Fitting a minibinder to a Flavobacteriaceae dehydratase

The site on this hydroxymyristoyl-ACP dehydratase from Flavobacteriaceae posed a mixed chemical problem. An exposed strand edge offered backbone groups in need of hydrogen-bond partners, while the neighbouring loops and helix mingled greasy side chains with polar ones. A binder had to cover the first kind of side chain without stranding the second.

Target sequence: MNFQTDILPFLPYDKPFLFVDDIVEIKEGYIKGHYTFTKDAEFYKGHFKQRPVTPGVLLTECAAQIGLVCYAIFKMDPKNHSQFGMTSANMEFLKPHFPDQKIMVEAEEVYYRFGKLKMNVKVLDLNENILVRGQIAGMPVKYKNEE

Starting 94-residue binder: GSIIRRTDGDTTVYELNILVDGARTNELLDVLQEIYDELDQIITPALLNGYRVRLNIEFDMDRFLREVEESEDGTGILPISITVIVESNDDDDN

A model of the two together, with the target as the first chain:
Amino acid sequence: MNFQTDILPFLPYDKPFLFVDDIVEIKEGYIKGHYTFTKDAEFYKGHFKQRPVTPGVLLTECAAQIGLVCYAIFKMDPKNHSQFGMTSANMEFLKPHFPDQKIMVEAEEVYYRFGKLKMNVKVLDLNENILVRGQIAGMPVKYKNEE
Amino acid sequence: GSIIRRTDGDTTVYELNILVDGARTNELLDVLQEIYDELDQIITPALLNGYRVRLNIEFDMDRFLREVEESEDGTGILPISITVIVESNDDDDN
Repeated sequence: MNFQTDILPFLPYDKPFLFVDDIVEIKEGYIKGHYTFTKDAEFYKGHFKQRPVTPGVLLTECAAQIGLVCYAIFKMDPKNHSQFGMTSANMEFLKPHFPDQKIMVEAEEVYYRFGKLKMNVKVLDLNENILVRGQIAGMPVKYKNEE
Repeated sequence: GSIIRRTDGDTTVYELNILVDGARTNELLDVLQEIYDELDQIITPALLNGYRVRLNIEFDMDRFLREVEESEDGTGILPISITVIVESNDDDDN
């Protein structure tokens, strides 16, 4: 499996709201990928004035992009052209995160039924400390003009 | 749309009913950005002060998609329910 050819073209995100650098492992029931929020990202200039700190909600978004949406593309046939959207997040934030610190996102399938997908997710630093963990769920989204 | 925000101790709850044009998803993204900014004002400072934070977000996408499909102008209500809880590490105090 190759991220650049098999996953990335089907993601609905683009810079500056794309938070996936690579997928290093993907198989039935499991995905692992990574991303680095670099210090030159625009939001760090104001978040916060005294020092840059990664917004916790962006850690959740990164976990959803890797642990839910990338896995959904693998799990489902991308030729279906379905957009996939988050329907819930239940997250526990444990530690702050700072620029240039690579994170790993690991996710495990809780269930998949008729397109509805729920994943257990963890956001880890390189020392395997858990920064954020929880469950994220989603479903295919069809708009009026997709038929 | 409507937004109800209430705080009771360590818990903040948002109940939102946002009218969204299904053909113009940019408005939905703008609303979500404002909500994310508000959530982050709770989450990140709490983490820096050594607390833990629980976040639950629920989108009623079934209602939204159904309403968009049934409408002539492609609009629908997206209900959003959010709970944020700031937790101390241990609460064994007597």

The starting binder laid its third strand along the target's strand from Thr87 to Phe93, and its first helix across the target's His47, Phe48 and Val57. Each candidate carried mutations made on the best binder so far, the parent. Nothing was measured in a lab: every structure and outcome was computed.

The first candidate was R52K/L55H. Binder Arg52 had formed a salt bridge with target Glu92, and binder Leu55 had paired with the backbone of target Met91 while leaning on Phe93. Predicted affinity decreased relative to the parent. Lys52 lacked the salt bridge, whereas His55 kept leucine's contacts. The missing charge pair or a polar ring beside Phe93 could have been responsible.

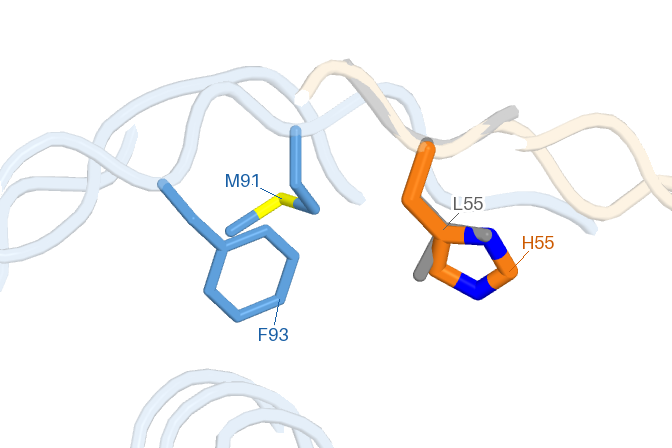
L55H beside target Met91 and Phe93, with the old side chain gray, the new one orange and target residues blue. Dashes in these pictures mark polar contacts in a single prediction; a bond that most other predictions lack is treated as absent in the text.

In T44I/E69D, binder Thr44 had touched target His47, Phe48 and Val53 and hydrogen-bonded to the Gly56 backbone, while Glu69 had only grazed target Lys144. The predicted effect was that binding got neither stronger nor weaker. Ile44 kept Phe48 and Val53 but lost the hydrogen bond, and binder Asp40 lost its bond to target His47. Neither bond appeared indispensable.

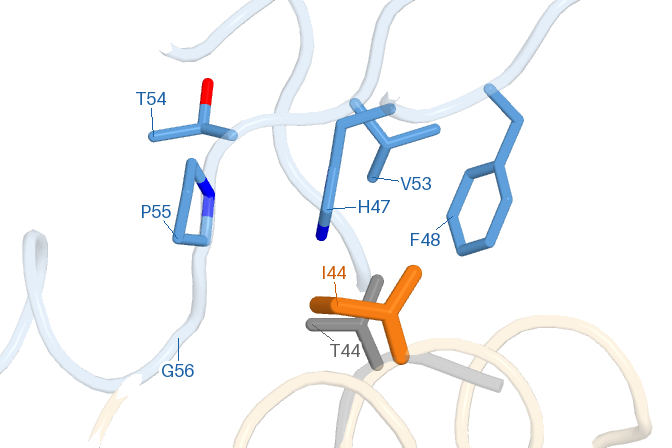
T44I with target His47, Phe48, Val53 and Gly56.

E58D/E72P changed binder Glu58, which had brushed target Thr87 and Ser88, and Glu72, a loop residue with no lasting partner on the target. The computed verdict was neutral. Asp58 was just as peripheral and Pro72 stayed clear, so there was probably little to lose.

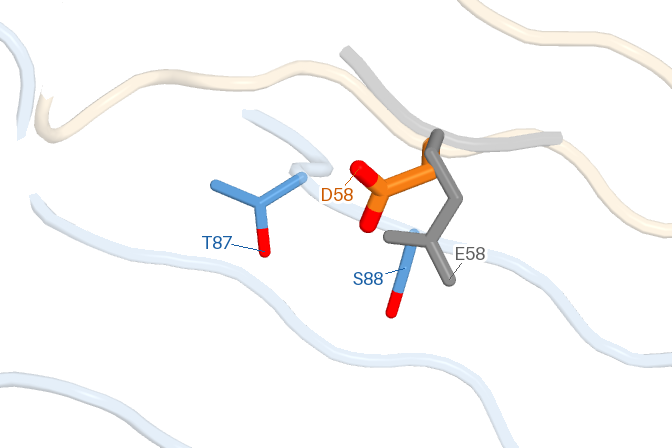
E58D near target Thr87 and Ser88.

N49A trimmed a residue in the binder's first helix that had made no consistent contact with the target. The variant looked, in the prediction, like neither a better nor a worse binder. Ala49 also stayed out of the interface, and a new contact between binder Ala23 and target Asn145 brought no evident benefit.

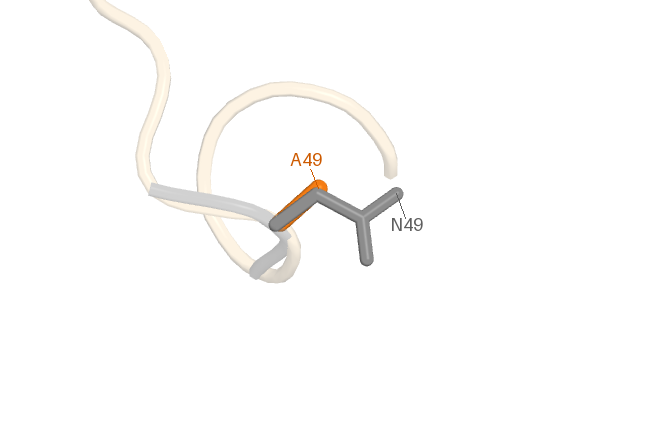
N49A, with no target residue close enough to draw.

D40S shortened binder Asp40, which had rested against target His47 and Pro55 and hydrogen-bonded to His47 and the Gly56 backbone. The variant was predicted to bind less strongly than the parent. Ser40 merely touched His47, and binder Thr44 lost its own bond to Gly56. Serine probably lacked the reach and charge to suit this polar niche.

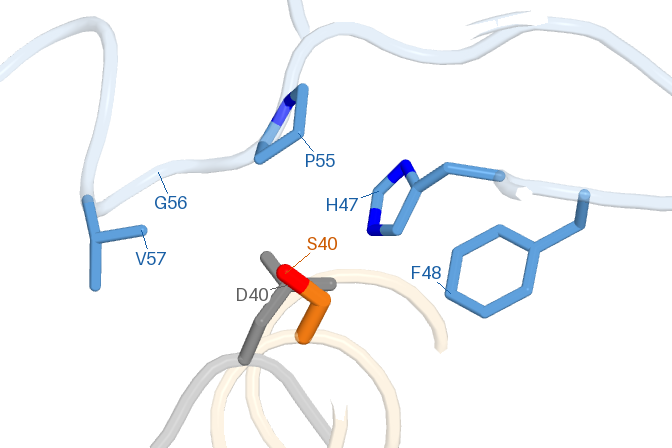
D40S with target His47, Pro55 and Gly56.

T12S altered a residue in the binder's second strand, outside the interface. Predicted affinity matched the parent's. Ser12 found no target partner either, so the missing methyl group presumably mattered little.

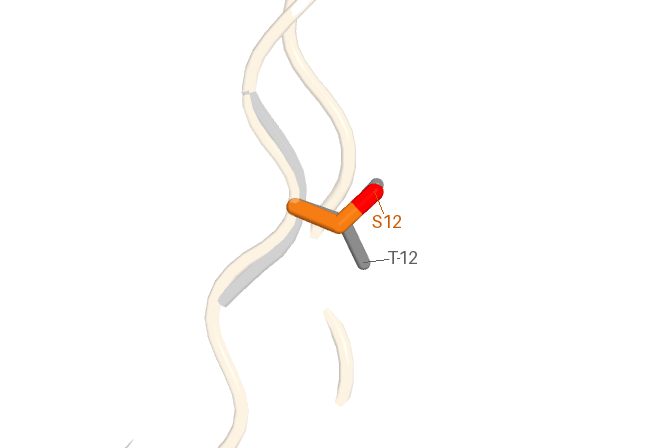
T12S, with no target residue within drawing range.

F59T replaced binder Phe59, which had lain against target Met86 and Thr87 and paired with the Thr87 backbone. Binding was expected to get neither stronger nor weaker. Thr59 preserved the pairing and added hydrogen bonds to the backbone of both residues, perhaps compensating for the lost ring. The parent kept its phenylalanine.

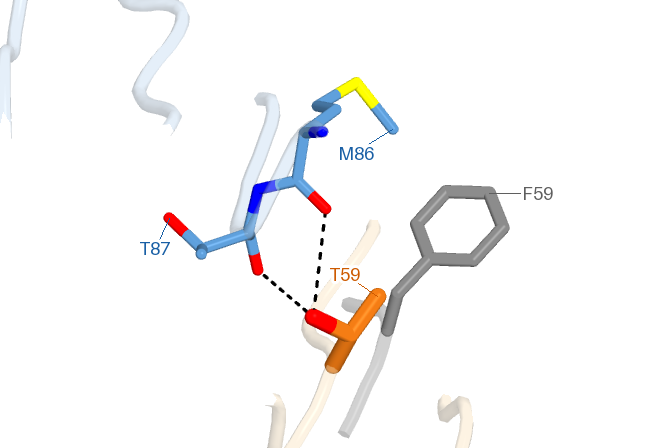
F59T alongside target Met86 and Thr87.

M61T fell in the binder's second helix, where Met61 had touched target Thr87 and Val141. The computed verdict was a gain, and this candidate became the parent. Thr61 kept Thr87 and met Met139 in place of Val141. Binder Asp62 also reached Met139, while binder Leu28 and Tyr36 picked up target Val141 and Phe17, respectively. The shorter side chain may have let both helices settle more snugly.

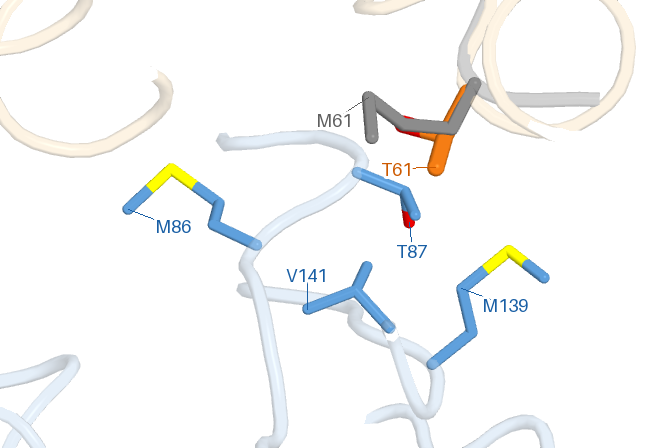
M61T among target Thr87, Met139 and Val141.

D40E lengthened binder Asp40, which in the new parent touched target Pro55 and hydrogen-bonded to His47. In the prediction, it looked like a worse binder. Glu40 bonded to the backbone of target Gly56 and Val57 instead of to His47, while binder Leu28, Tyr36 and Thr44 all lost contacts. Since serine had also fallen short, the position seemed to need aspartate's particular length, with charge alone being insufficient.

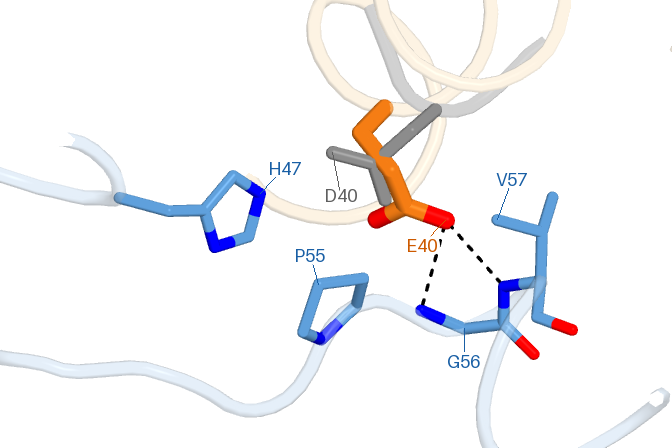
D40E with target His47, Pro55, Gly56 and Val57.

L48E put a charge where binder Leu48 had nestled among target Phe48, Val53, Pro96 and Phe98. The variant was predicted to bind far less strongly than the parent. Glu48 formed a salt bridge with target Arg51 but abandoned the hydrophobic cluster, and contacts with target Phe17 and Val141 vanished too. An exposed charge pair was probably poor payment for uncovering that greasy patch.

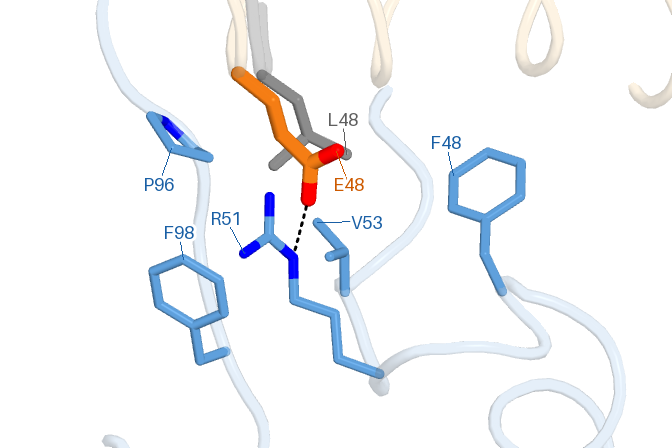
L48E amid target Phe48, Arg51, Val53, Pro96 and Phe98.

Q33M exchanged binder Gln33, which had leaned on target Phe17. Modelled affinity stayed level with the parent's. Met33 touched the same ring, although binder Tyr36 lost touch with it. Either flexible side chain seemed able to provide the cover.

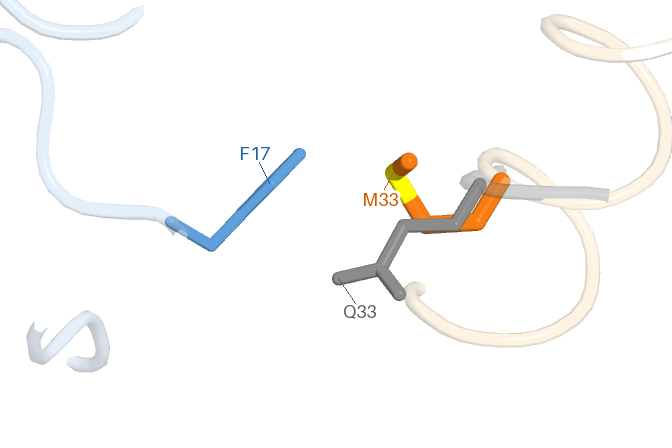
Q33M next to target Phe17.

Y36H/L55F changed binder Tyr36, which had spanned target Phe17, Val57 and Glu61 and hydrogen-bonded to Glu61, together with binder Leu55, the neighbour of target Met91 and Phe93. The predicted effect was much weaker binding. His36 retained only Val57, while Phe55 kept leucine's contacts and added target Thr60. Losing tyrosine's reach was a plausible cause, but crowding by Phe55 could not be excluded.

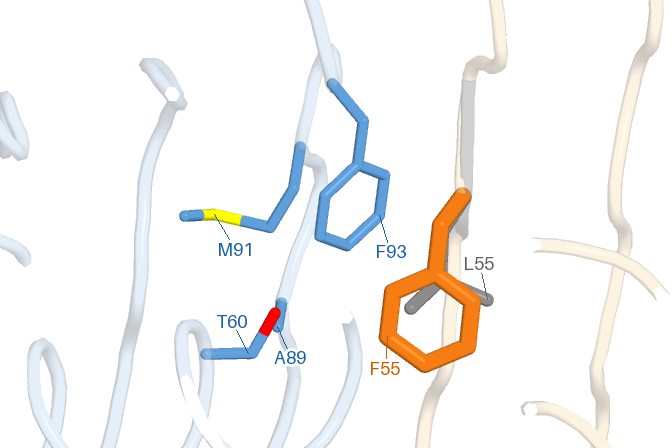
L55F with target Thr60, Met91 and Phe93.

Y36L/L48Y again replaced binder Tyr36, the partner of target Phe17, Val57 and Glu61, along with binder Leu48 from the cluster around target Val53. The computed verdict was a large loss. Leu36, like histidine, held only Val57, and Tyr48 touched only Phe98. Tyrosine may have been too bulky for leucine's seat, though the two mutations' effects could not be separated.

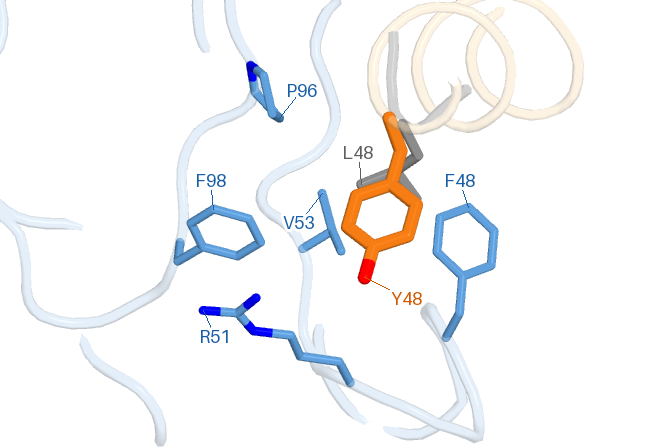
L48Y with target Phe48, Val53, Pro96 and Phe98.

In N26L/L47S, binder Asn26 had skimmed target Tyr143, and binder Leu47 had covered target Phe93 and Leu94. The variant looked like a worse binder in the prediction. Leu26 reached target Gly85, Met139 and Val141, but Ser47 made only glancing contacts, and binder Tyr36 lost Phe17 and its bond to Glu61. Stripping cover from Phe93 or shifting the helix may have outweighed the additions.

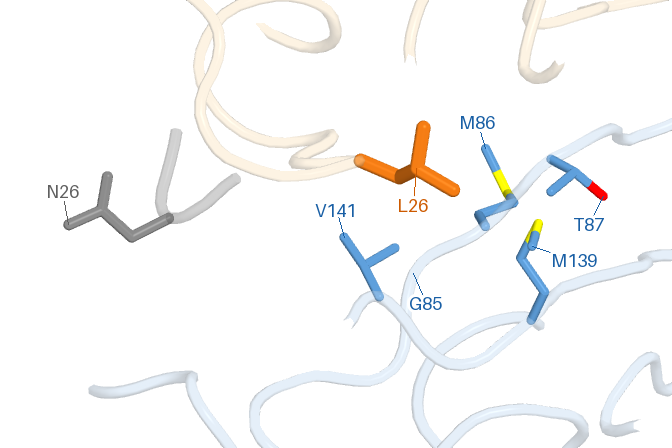
N26L near target Gly85, Met139 and Val141, with the old binder laid onto the new pose.

N56S/I57L changed neighbours on the binder's pairing strand, where Asn56 had lightly touched target Ala89 and Asn90, and Ile57 had bonded to the Ala89 backbone. The variant was predicted to bind more strongly, and it became the parent. Ser56 hydrogen-bonded to Asn90, and Leu57 kept the backbone pairing. The new bond could explain the gain, but so could a subtler improvement in leucine's fit.

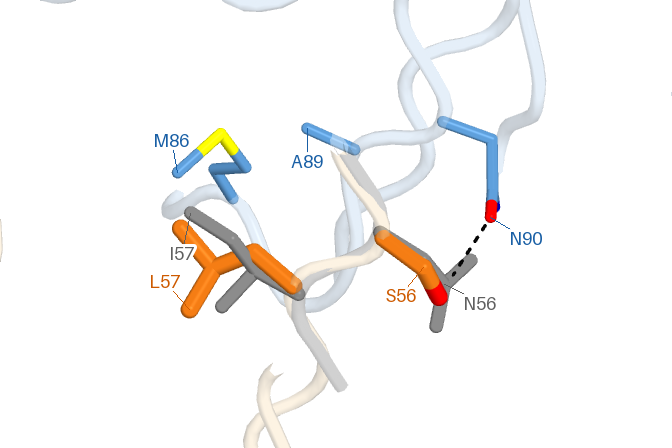
N56S/I57L opposite target Met86, Ala89 and Asn90.

I43V/E69D shortened binder Ile43, which had rested on target Phe93, and Glu69, which had no regular target partner. Predicted affinity was about equal to the parent's. Val43 still reached Phe93 and Asp69 remained uninvolved, suggesting that a slightly smaller hydrophobic residue sufficed at 43.

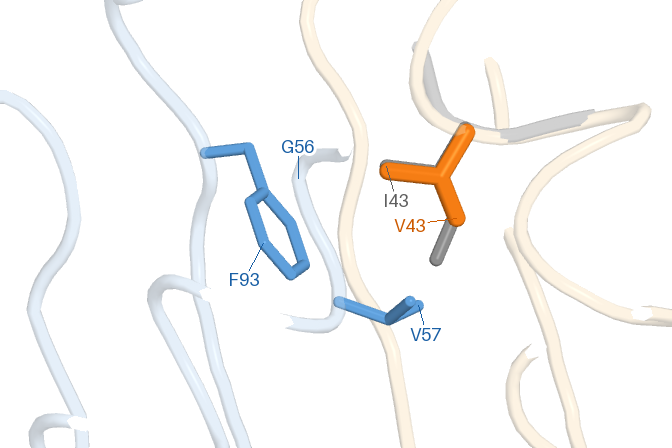
I43V near target Gly56, Val57 and Phe93.

The best design overall was therefore N56S/I57L/M61T. It was predicted to bind far better than the starting binder, with a confidently modelled interface.

Final sequence: GSIIRRTDGDTTVYELNILVDGARTNELLDVLQEIYDELDQIITPALLNGYRVRLSLEFDTDRFLREVEESEDGTGILPISITVIVESNDDDDN

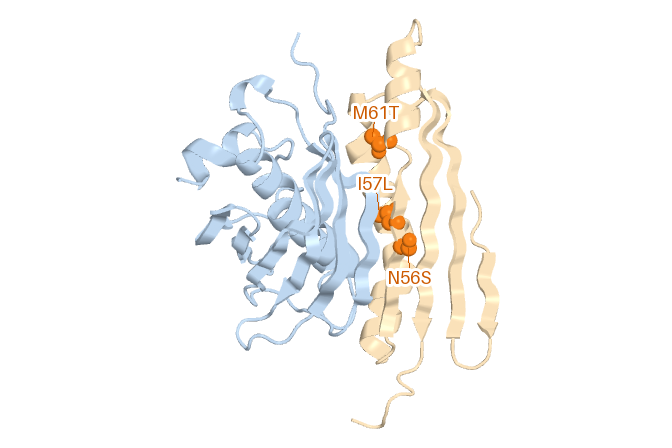
The final complex, with the target pale blue, the binder pale orange and side chains that differ from the start as orange spheres.

For this target, the predictions favored a binder strand whose residues 53, 55, 57 and 59 paired with the backbone of target Phe93, Met91, Ala89 and Thr87. Along it, they favored Ser56 and Leu57 as a pair, and keeping Arg52 and Leu55, which were only changed in combinations. Just beyond the strand, compact threonine at binder position 61 did better than methionine.

On the binder's first helix, they favored leucine at 48 for the target's Phe48, Val53, Pro96 and Phe98, and aspartate at 40 beside target His47. Less directly, they supported tyrosine at 36 to reach target Phe17 and Glu61, and aliphatic side chains at 43 and 47 over target Phe93. Binder positions 33, 44, 58 and 59 tolerated the substitutions tried. The changes to avoid were a charge at 48, a shorter or longer side chain at 40 and, more tentatively, a bulky ring at 48 or smaller residues at 36 and 47. New salt bridges and hydrogen bonds did not improve predicted binding when the helix's hydrophobic contacts were lost in exchange.